The starting design was a nanobody modelled against a DUF4440 domain-containing protein. All structures and effects on binding described here were computed, and none was measured.

Target sequence: MTDDERAIRNVVDTWLAASKTGDLDTVLGLMTDDVLFLTPGQAPFGKDAFSKMSGGIKDVHIDGTSDIQEVQVFGEIAYLRNALRIVVTMPDGKVARRSGQTLTILRKEADGKWRVVRDANLVMADNA

Starting nanobody, numbered sequentially along the chain as shown: EVQLVESGGGLVQAGGSLRLSCVASGISLRNSLLAWYRQPPGNERDWVATIEGDSTGYADSVKGRFTVSRDNAKNTLYLQMNSLEPEDTATYYCWDVNHMIWGQGTLVTVSS

A model of the two together, with the target as the first chain:
């Protein structure tokens, strides 16, 4: 495993850990200033919109697992395909389950850190 | 475009009632776990109510006064707020938990 591949895998681990503790600043630091997120049925949205949607939500527990399927590095650009399983638990115990894959483009920025620049998110609600 | 749009907020005297609506476009609310949250000035968003199918849940502070409901034909989530108190003053947000989509909020101000 190359140093670049290891760093990209660490971006995923850091993102998940920070999300579980509500550490928005850490998550924002893992993306470029010009990041775009793509989700079905929504216009692409950037870092500011992500920050507003992720603002403090009291008494909700979000738990997630990541199973990285592939990582490919091409100089200072990489892509990552990840299988996610997300469980959202509401204060009254009701649960929403979501799963699916993401395709993420990362860029190695001038400070030597890998950051998310594009994220296509196909994580969807789990339906019976 | 996928979006949730809240409406029905405004100024009301204590003891009054308001009905909030949240209309979805670009997605169906039919099978979603839906919630109302409120954000009092200078505070975090507090849970108000959930609905999934016919199952509902309420925060202790609103139990017996607020009723969450949905109309699947209109793709709309509602919050009936009765016996309003000044502490209910907040911006109210609807949330589709399954799609992870929030509305923009509607302001409710309850005066003495």
């Amino acid at each position: 495993m190359t140093d670049d591949e290891r760093a990209i895998r660490n971006v995923v681990d850091t993102w998940l850990a920070a999300s579980k503790t509500g550490d928005l600043d850490t998550v924002l630091g893992l993306m470029t200033d010009d990041v775009l997120f793509l989700t079905p049925g929504q216009a692409p949205f950037g870092k500011d919109a992500f920050s507003k949607m992720s603002g403090g939500i009291k008494d909700v527990h979000i738990d997630g697992t990541s199973d990285i399927q592939e990582v490919q590095v091409f100089g200072e650009i990489a892509y990552l395909r990840n299988a996610l399983r997300i469980v959202v638990t509401m204060p009254d115990g009701k649960v929403a389950r979501r799963s699916g894959q993401t395709l993420t483009i990362l860029r190695k920025e001038a400070d030597g850190k890998w950051r998310v620049v594009r994220d296509a998110n196909l994580v969807m609600a789990d339906n019976a | 475009e996928v979006q949730l749009v809240e409406s029905g907020g405004g100024l009301v005297q204590a003891g009054g009632s308001l009905r909030l609506s949240c209309v979805a476009s670009g997605i169906s609310l039919r099978n979603s776990l839906l919630a109302w949250y409120r954000q009092p000035p200078g505070n975090e968003r507090d849970w108000v109510a959930t609905i999934e199918g016919d199952s509902t849940g309420y925060a202790d502070s609103v139990k017996g006064r607020f009723t969450v409901s949905r109309d699947n034909a209109k793709n709309t989530l509602y919050l009936q707020m009765n016996s309003l108190e000044p502490e209910d003053t907040a911006t109210y947000y609807c949330w589709d938990v399954n799609h992870m989509i929030w509305g923009q909020g509607t302001l409710v101000t309850v005066s003495s």

The binder sat over the target's M90, surrounding it with L33 of CDR1, Y37 of the framework, T50 of CDR2, and W95 and V97 of CDR3. Binder W47 lay against the target loop at P91 and D92, while binder T50 and S55 hydrogen-bonded to target D92 and K94, respectively. Backbone hydrogen bonds linked binder N98 to target R98 and binder V2 to target G41. This design was the first baseline, and each swap was made in the current baseline and compared with it.

## Design 1: W95V/H99Y

In CDR3, W95 had rested on target I57, V60 and M90, while H99 only grazed target R98. The double swap diminished predicted affinity relative to the baseline. The binder's V95 made no lasting contact, and Y99 remained peripheral. Valine was probably too short to cover the hydrophobic patch under the tryptophan, although neither swap was tested alone.

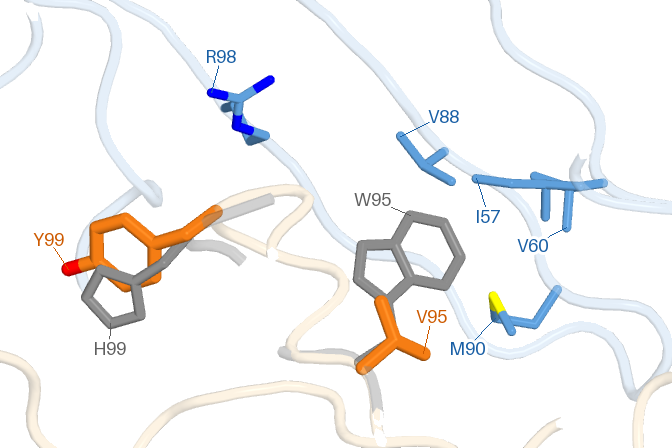
W95V/H99Y near target I57, V60, M90 and R98, with old side chains in gray, new ones in orange and target residues in blue. In every panel, a dashed line is a polar contact in that particular model; the discussion ignores those that don't recur across predictions.

## Design 2: L33M/T50H

Binder L33 had touched target M90, K94, V95 and A96, and T50 had met target M90 and D92. Modeling suggested that the binder lost affinity with this pair. M33 no longer reached target V95. H50 kept the hydrogen bond to target D92 and extended to K94, which binder E52 ceased to touch. The longer side chains may have fitted less neatly, but their effects could not be separated.

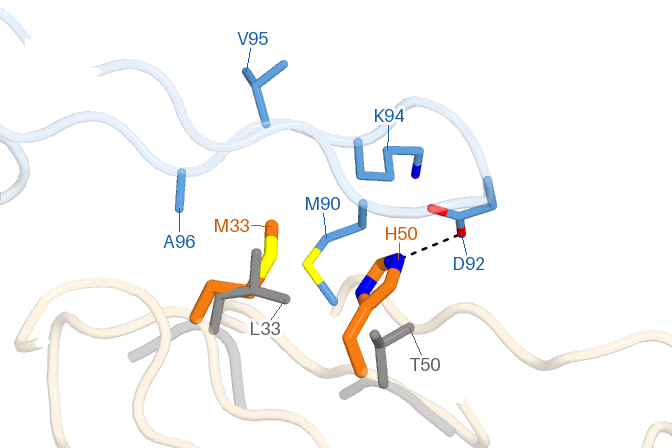
L33M/T50H beside target M90, D92, K94, V95 and A96.

## Design 3: L33E

This swap replaced only the CDR1 leucine lying on target M90 and K94 to A96. The result was likely a far poorer binder than the baseline. No reliable bound arrangement emerged, so new contacts could not be assigned. Burying a carboxylate against largely nonpolar atoms would be costly, and the nearby target K94 apparently offered too little compensation.

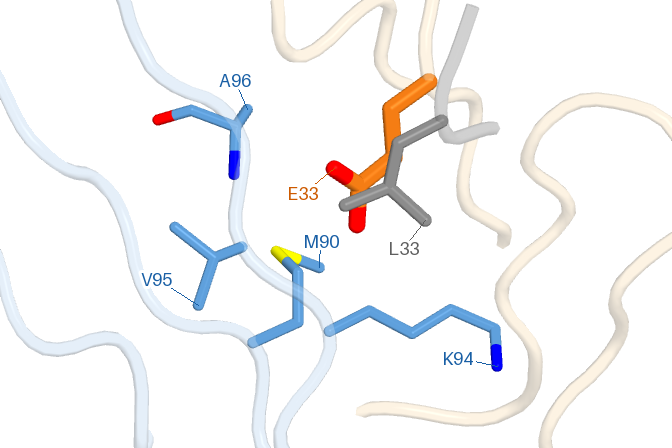
L33E with target M90, K94, V95 and A96.

## Design 4: G57D

G57 in the binder's CDR2 had lain at the fringe of target D92 and K94. Predicted affinity was retained with aspartate, and the baseline stood. D57 touched target D92, bringing like charges together, while binder E44 and R45 gained contacts with target G56. Any repulsion may have been mild at this edge, or offset by those gains.

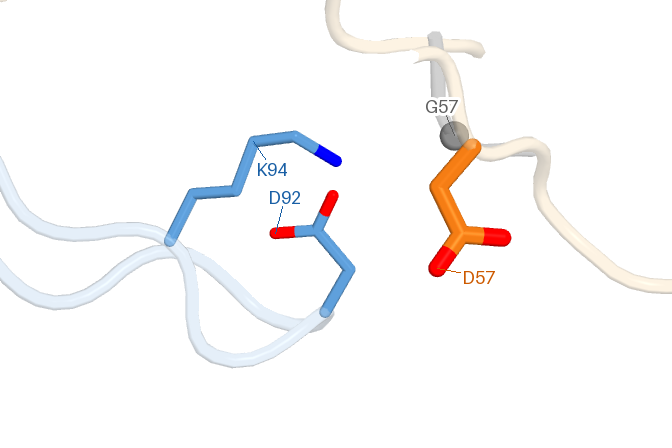
G57D next to target D92 and K94.

## Design 5: G57Y

The same glycine, hardly in contact with target D92 and K94, became tyrosine. In the model, the binder lost affinity for the target. Y57 met both residues and hydrogen-bonded to K94, but binder E52 and S55 lost their interactions with that lysine, and T50 left target M90. The bulky ring appeared to displace existing contacts as it made its own.

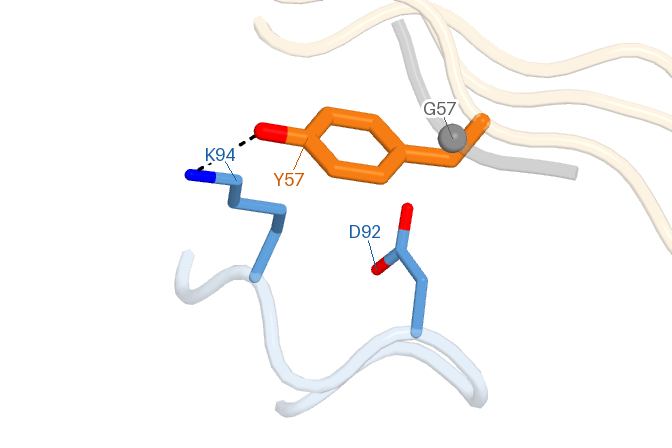
G57Y next to target D92 and K94.

## Design 6: H99N

H99 in CDR3 had only brushed target R98. With asparagine there, the design was likely a better binder, and it became the baseline. N99 made just glancing contact with target R98 and A125, so the contacts did not explain the gain. A small, neutral polar residue may simply have suited this part of the loop.

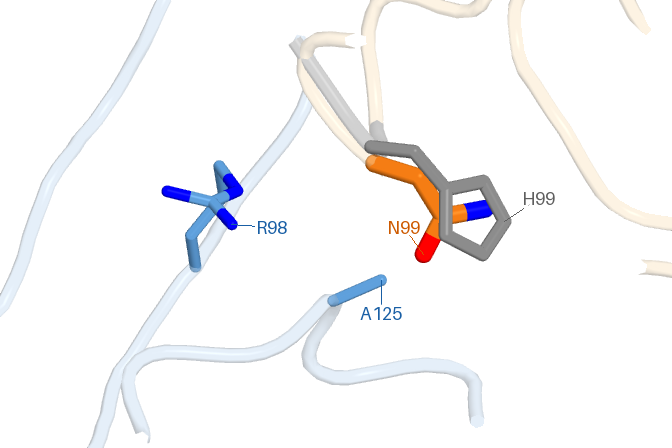
H99N near target R98 and A125.

## Design 7: G57E/I101M

Binder G57 had bordered target D92 and K94, and I101 in CDR3 had touched target Q42. Predicted affinity fell below that of the new baseline. M101 kept the Q42 contact. E57 lay against target D92, and binder T50 lost its hydrogen bond to D92 and its contact with M90. Since aspartate had been tolerated, glutamate's extra length was a likelier problem than its charge, though I101M may have contributed.

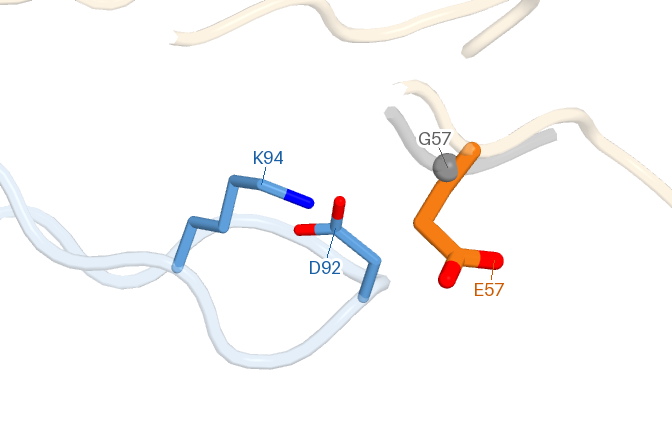
G57E beside target D92 and K94.

## Design 8: L33Y

Tyrosine replaced the leucine seated on target M90, K94, V95 and A96. Modeling indicated a large loss of affinity. Y33 hydrogen-bonded to target D92 but gave up A96, and binder E52 came away from target K94. The site seemed to require a compact aliphatic shape, for which an added hydrogen bond was no substitute.

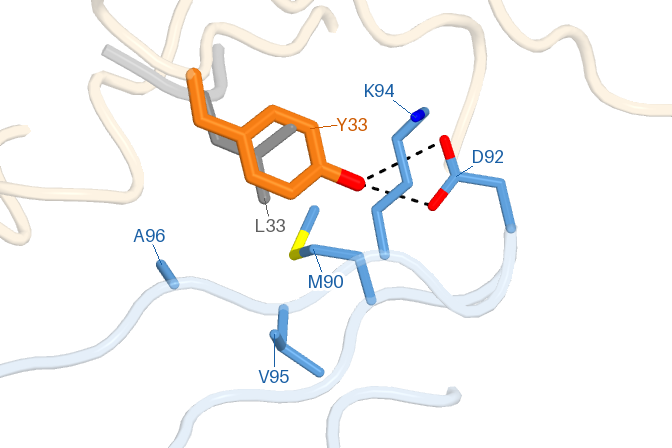
L33Y among target M90, D92, K94, V95 and A96.

## Design 9: L33I/M100Y

Binder L33 had spanned target M90 and K94 to A96, while M100 in CDR3 had leaned on target R98. The design was likely on par with the baseline and was not carried forward. I33 held target K94 to A96 but not M90, and Y100 stayed on R98. Binder T50 shifted from target M90 and D92 to K94. Isoleucine probably preserved enough of leucine's size and hydrophobicity to serve.

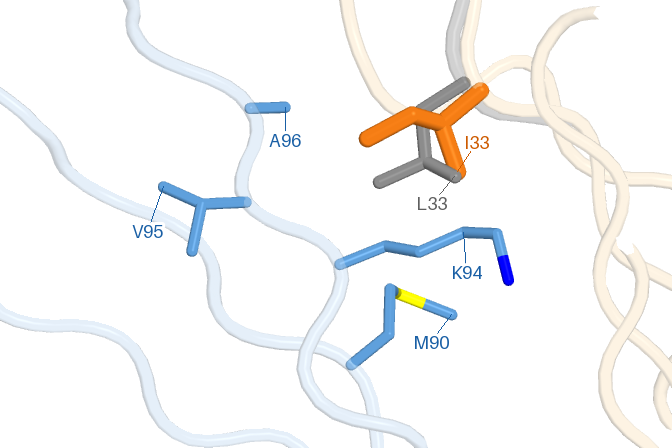
L33I with target M90, K94, V95 and A96.

## Design 10: T50I/S55G

In CDR2, T50 and S55 had hydrogen-bonded to target D92 and K94, respectively. Computed affinity diminished when both were swapped. I50 touched target M90 and K94 but not D92, and G55 scarcely reached K94. Removing both hydroxyls plausibly left the charged target residues with poorer partners, although the share of each swap was unknown.

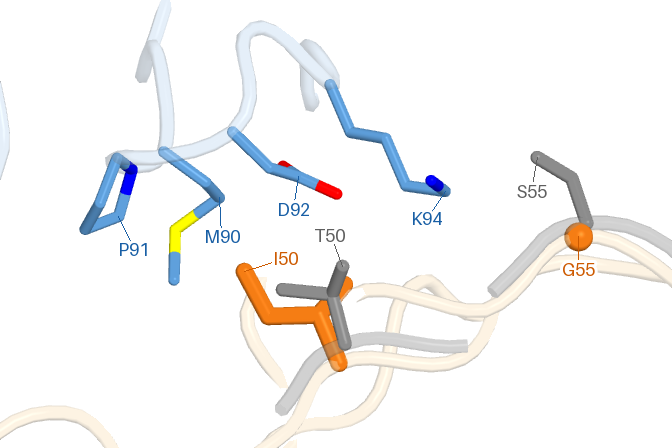
T50I/S55G near target M90, P91, D92 and K94.

## Design 11: E52Q/N98T

E52 in CDR2 had lain against target K94, and N98 in CDR3 had formed a backbone hydrogen bond to target R98. The modelled binder retained its affinity, leaving the baseline unchanged. Q52 and T98 preserved both interactions. This suggested that the charge at position 52 was dispensable and that the backbone bond did not require asparagine.

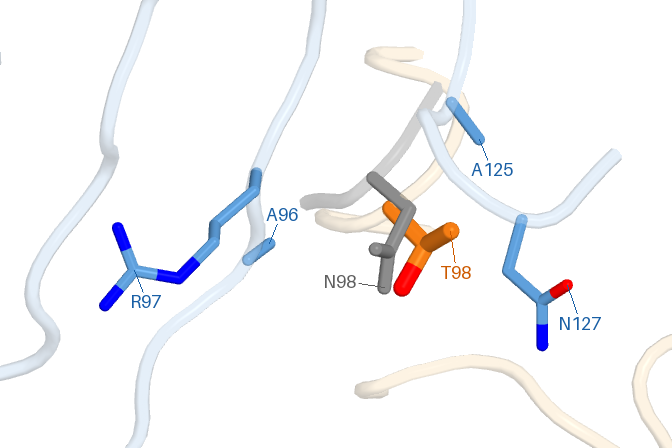
N98T near target A96, R97, A125 and N127.

## Design 12: S32A/V97R

S32 in CDR1 had skimmed target N127, whereas V97 in CDR3 had nestled against target V88, M90 and A96. This pair likely made a much poorer binder, and the model gave no dependable placement on the target. The more probable cause was V97R, which put a long, charged side chain into a hydrophobic site close to target R98, but it was not isolated.

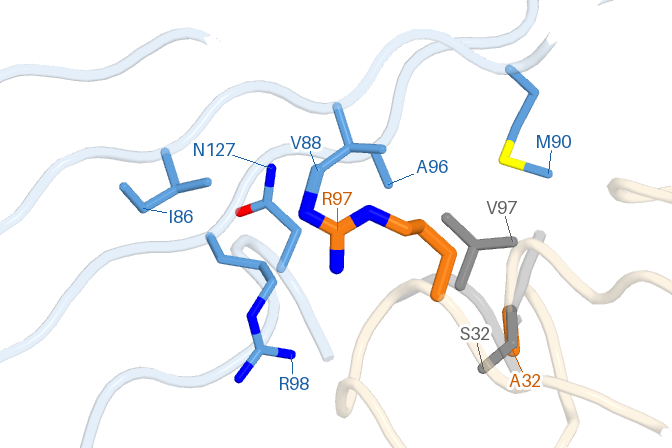
S32A/V97R with target V88, M90, A96, R98 and N127.

## Design 13: S32D/N98S

Binder S32 had been marginally in touch with target N127, and N98 had bonded through its backbone to target R98. Predicted affinity improved, and this design, still carrying H99N, became the baseline. D32 had no persistent contact, and S98 kept the backbone bond. Binder Y37, E44 and R45 gained contacts with target V60, G56 and K52, respectively, while W95 left target I57. These shifts had also appeared in design 11 without benefit, so the gain had no clear explanation and could not be credited to either swap.

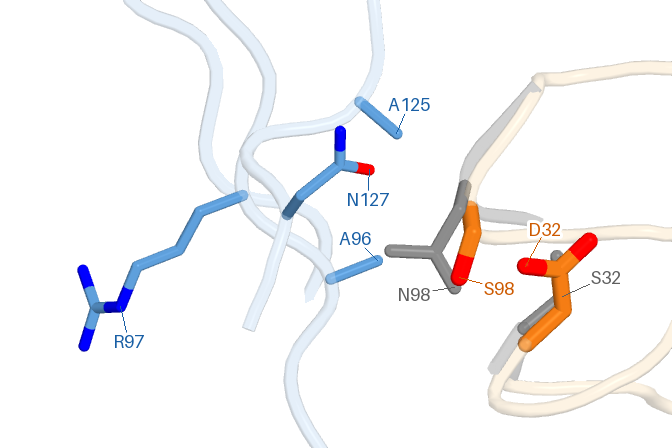
S32D/N98S near target A96, R97, A125 and N127.

## Design 14: T50R/M100D

Binder T50 had touched target M90 and hydrogen-bonded to D92, and M100 had rested on target R98. Modeling suggested that the binder lost affinity with these swaps. R50 formed a salt bridge with target D92, as did D100 with target R98. However, R50 left target M90 and approached the like-charged K94, and binder L33 lost target V95. The ion pairs apparently did not repay the disturbed packing.

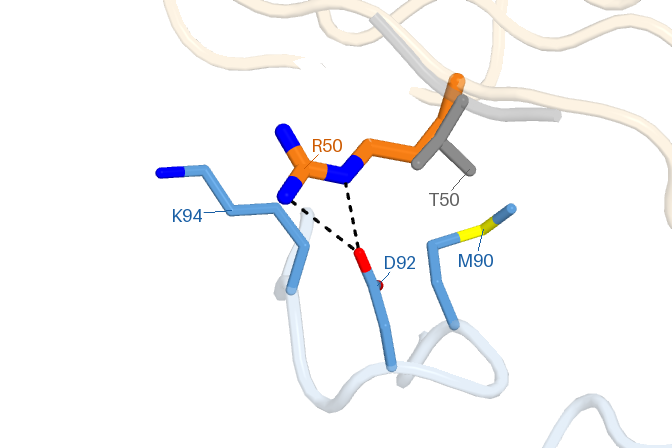
T50R beside target M90, D92 and K94.

## Design 15: T50Q

Here the threonine meeting target M90 and D92 was swapped alone. The design was likely a weaker binder than the baseline. Q50 kept the M90 contact and the D92 hydrogen bond, and binder E52 gained a salt bridge to target K94, but L33 lost target V95 and A96. As with the other replacements at position 50, a side chain larger than threonine may have fitted poorly.

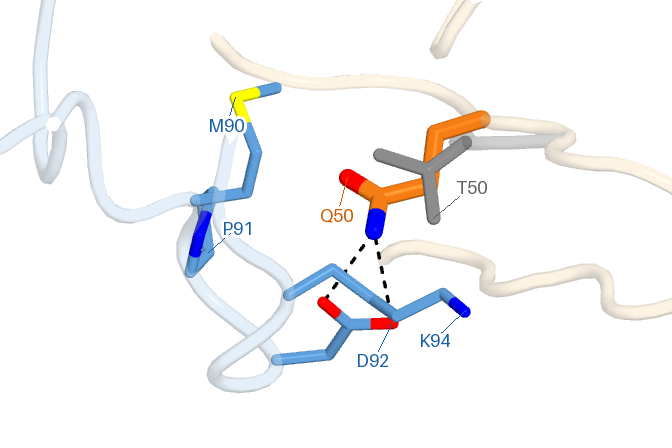
T50Q among target M90, P91, D92 and K94.

## Design 16: S98W/N99Q

In CDR3, S98 had supplied the backbone bond to target R98, and N99 had lightly touched target R98 and A125. Predicted affinity declined from the baseline. W98 kept the bond and added contacts with target A96, A125 and N127, while Q99 stayed peripheral. The contacts did not account for the loss, though larger residues may have strained this turn.

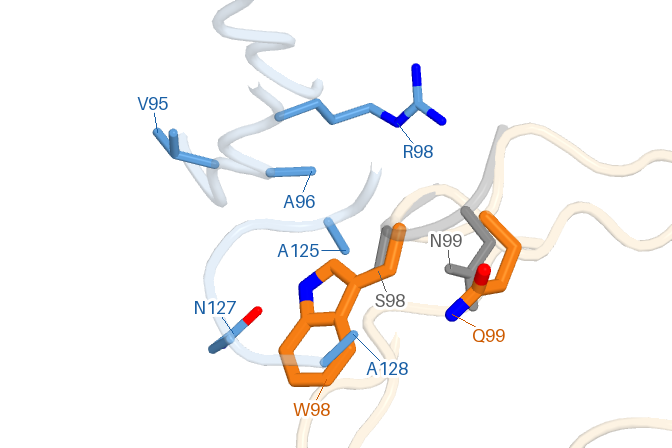
S98W/N99Q near target A96, R98, A125, N127 and A128.

## Design 17: R30K

R30 in CDR1 had made no sustained contact with the target. The binder was predicted to keep its affinity with lysine, and the swap was not adopted. K30 was equally detached, as expected for a charge-preserving change away from the interface.

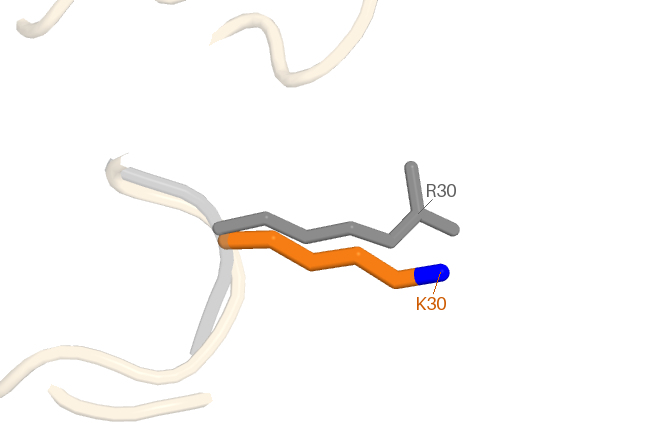
R30K, with no target residue close enough to be drawn.

## Design 18: V97E/S98T

Binder V97 had sat on target V88 and M90, next to the backbone bond between binder S98 and target R98. The result was likely a far weaker binder. E97 kept the valine's contacts and made a salt bridge and a backbone bond with target R98, while T98 lost its own bond. Binder L33 and Y37 lost target V95 and V60, respectively. Threonine had been tolerated in design 11, so the charge in the hydrophobic site was the likelier cause.

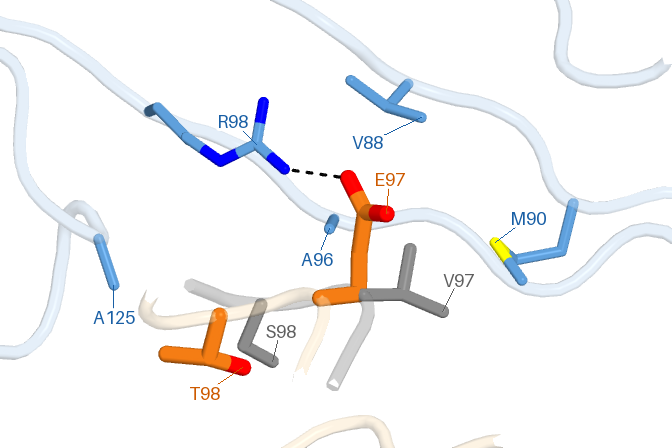
V97E/S98T with target V88, M90, A96, R98 and A125.

## Final design and target preferences

The best design overall was design 13, which carried S32D/N98S/H99N. It had a confidently modelled interface and was predicted to bind far better than the start.

Final sequence: EVQLVESGGGLVQAGGSLRLSCVASGISLRNDLLAWYRQPPGNERDWVATIEGDSTGYADSVKGRFTVSRDNAKNTLYLQMNSLEPEDTATYYCWDVSNMIWGQGTLVTVSS

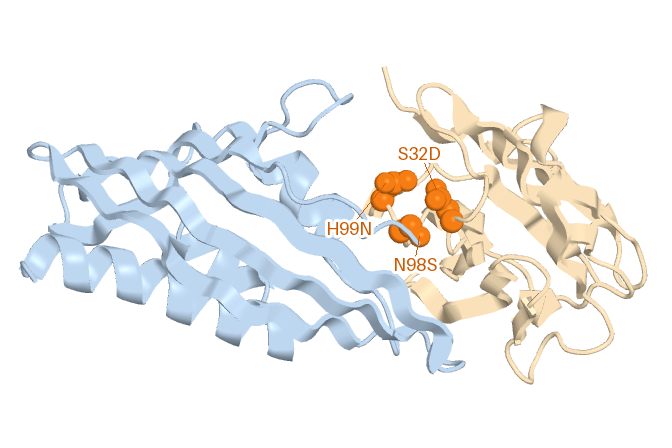
The final complex, with the target in pale blue, the binder in pale orange and side chains that differ from the start as orange spheres.

The predictions favored hydrophobic cover over target M90 and neighboring V60, V88 and A96. On the binder, this meant leucine or perhaps isoleucine at 33, a large aromatic at 95 and a compact nonpolar residue at 97. Untested framework residues completed the interface, with Y37 and W102 on target I57, W47 on P91 and D92, and E44 and R45 along G56 to K58.

Around this core, the predictions favored small polar binder residues: threonine at 50 facing target D92, serine at 55 facing target K94, asparagine at 99 and, less certainly, serine at 98, whose backbone bonded to target R98. They argued most strongly against charge at 33 or 97 and tyrosine at 33, and also against enlarging 50 or placing long or bulky side chains at 57. Added salt bridges and hydrogen bonds did not raise predicted affinity when they came with disturbed packing around the core.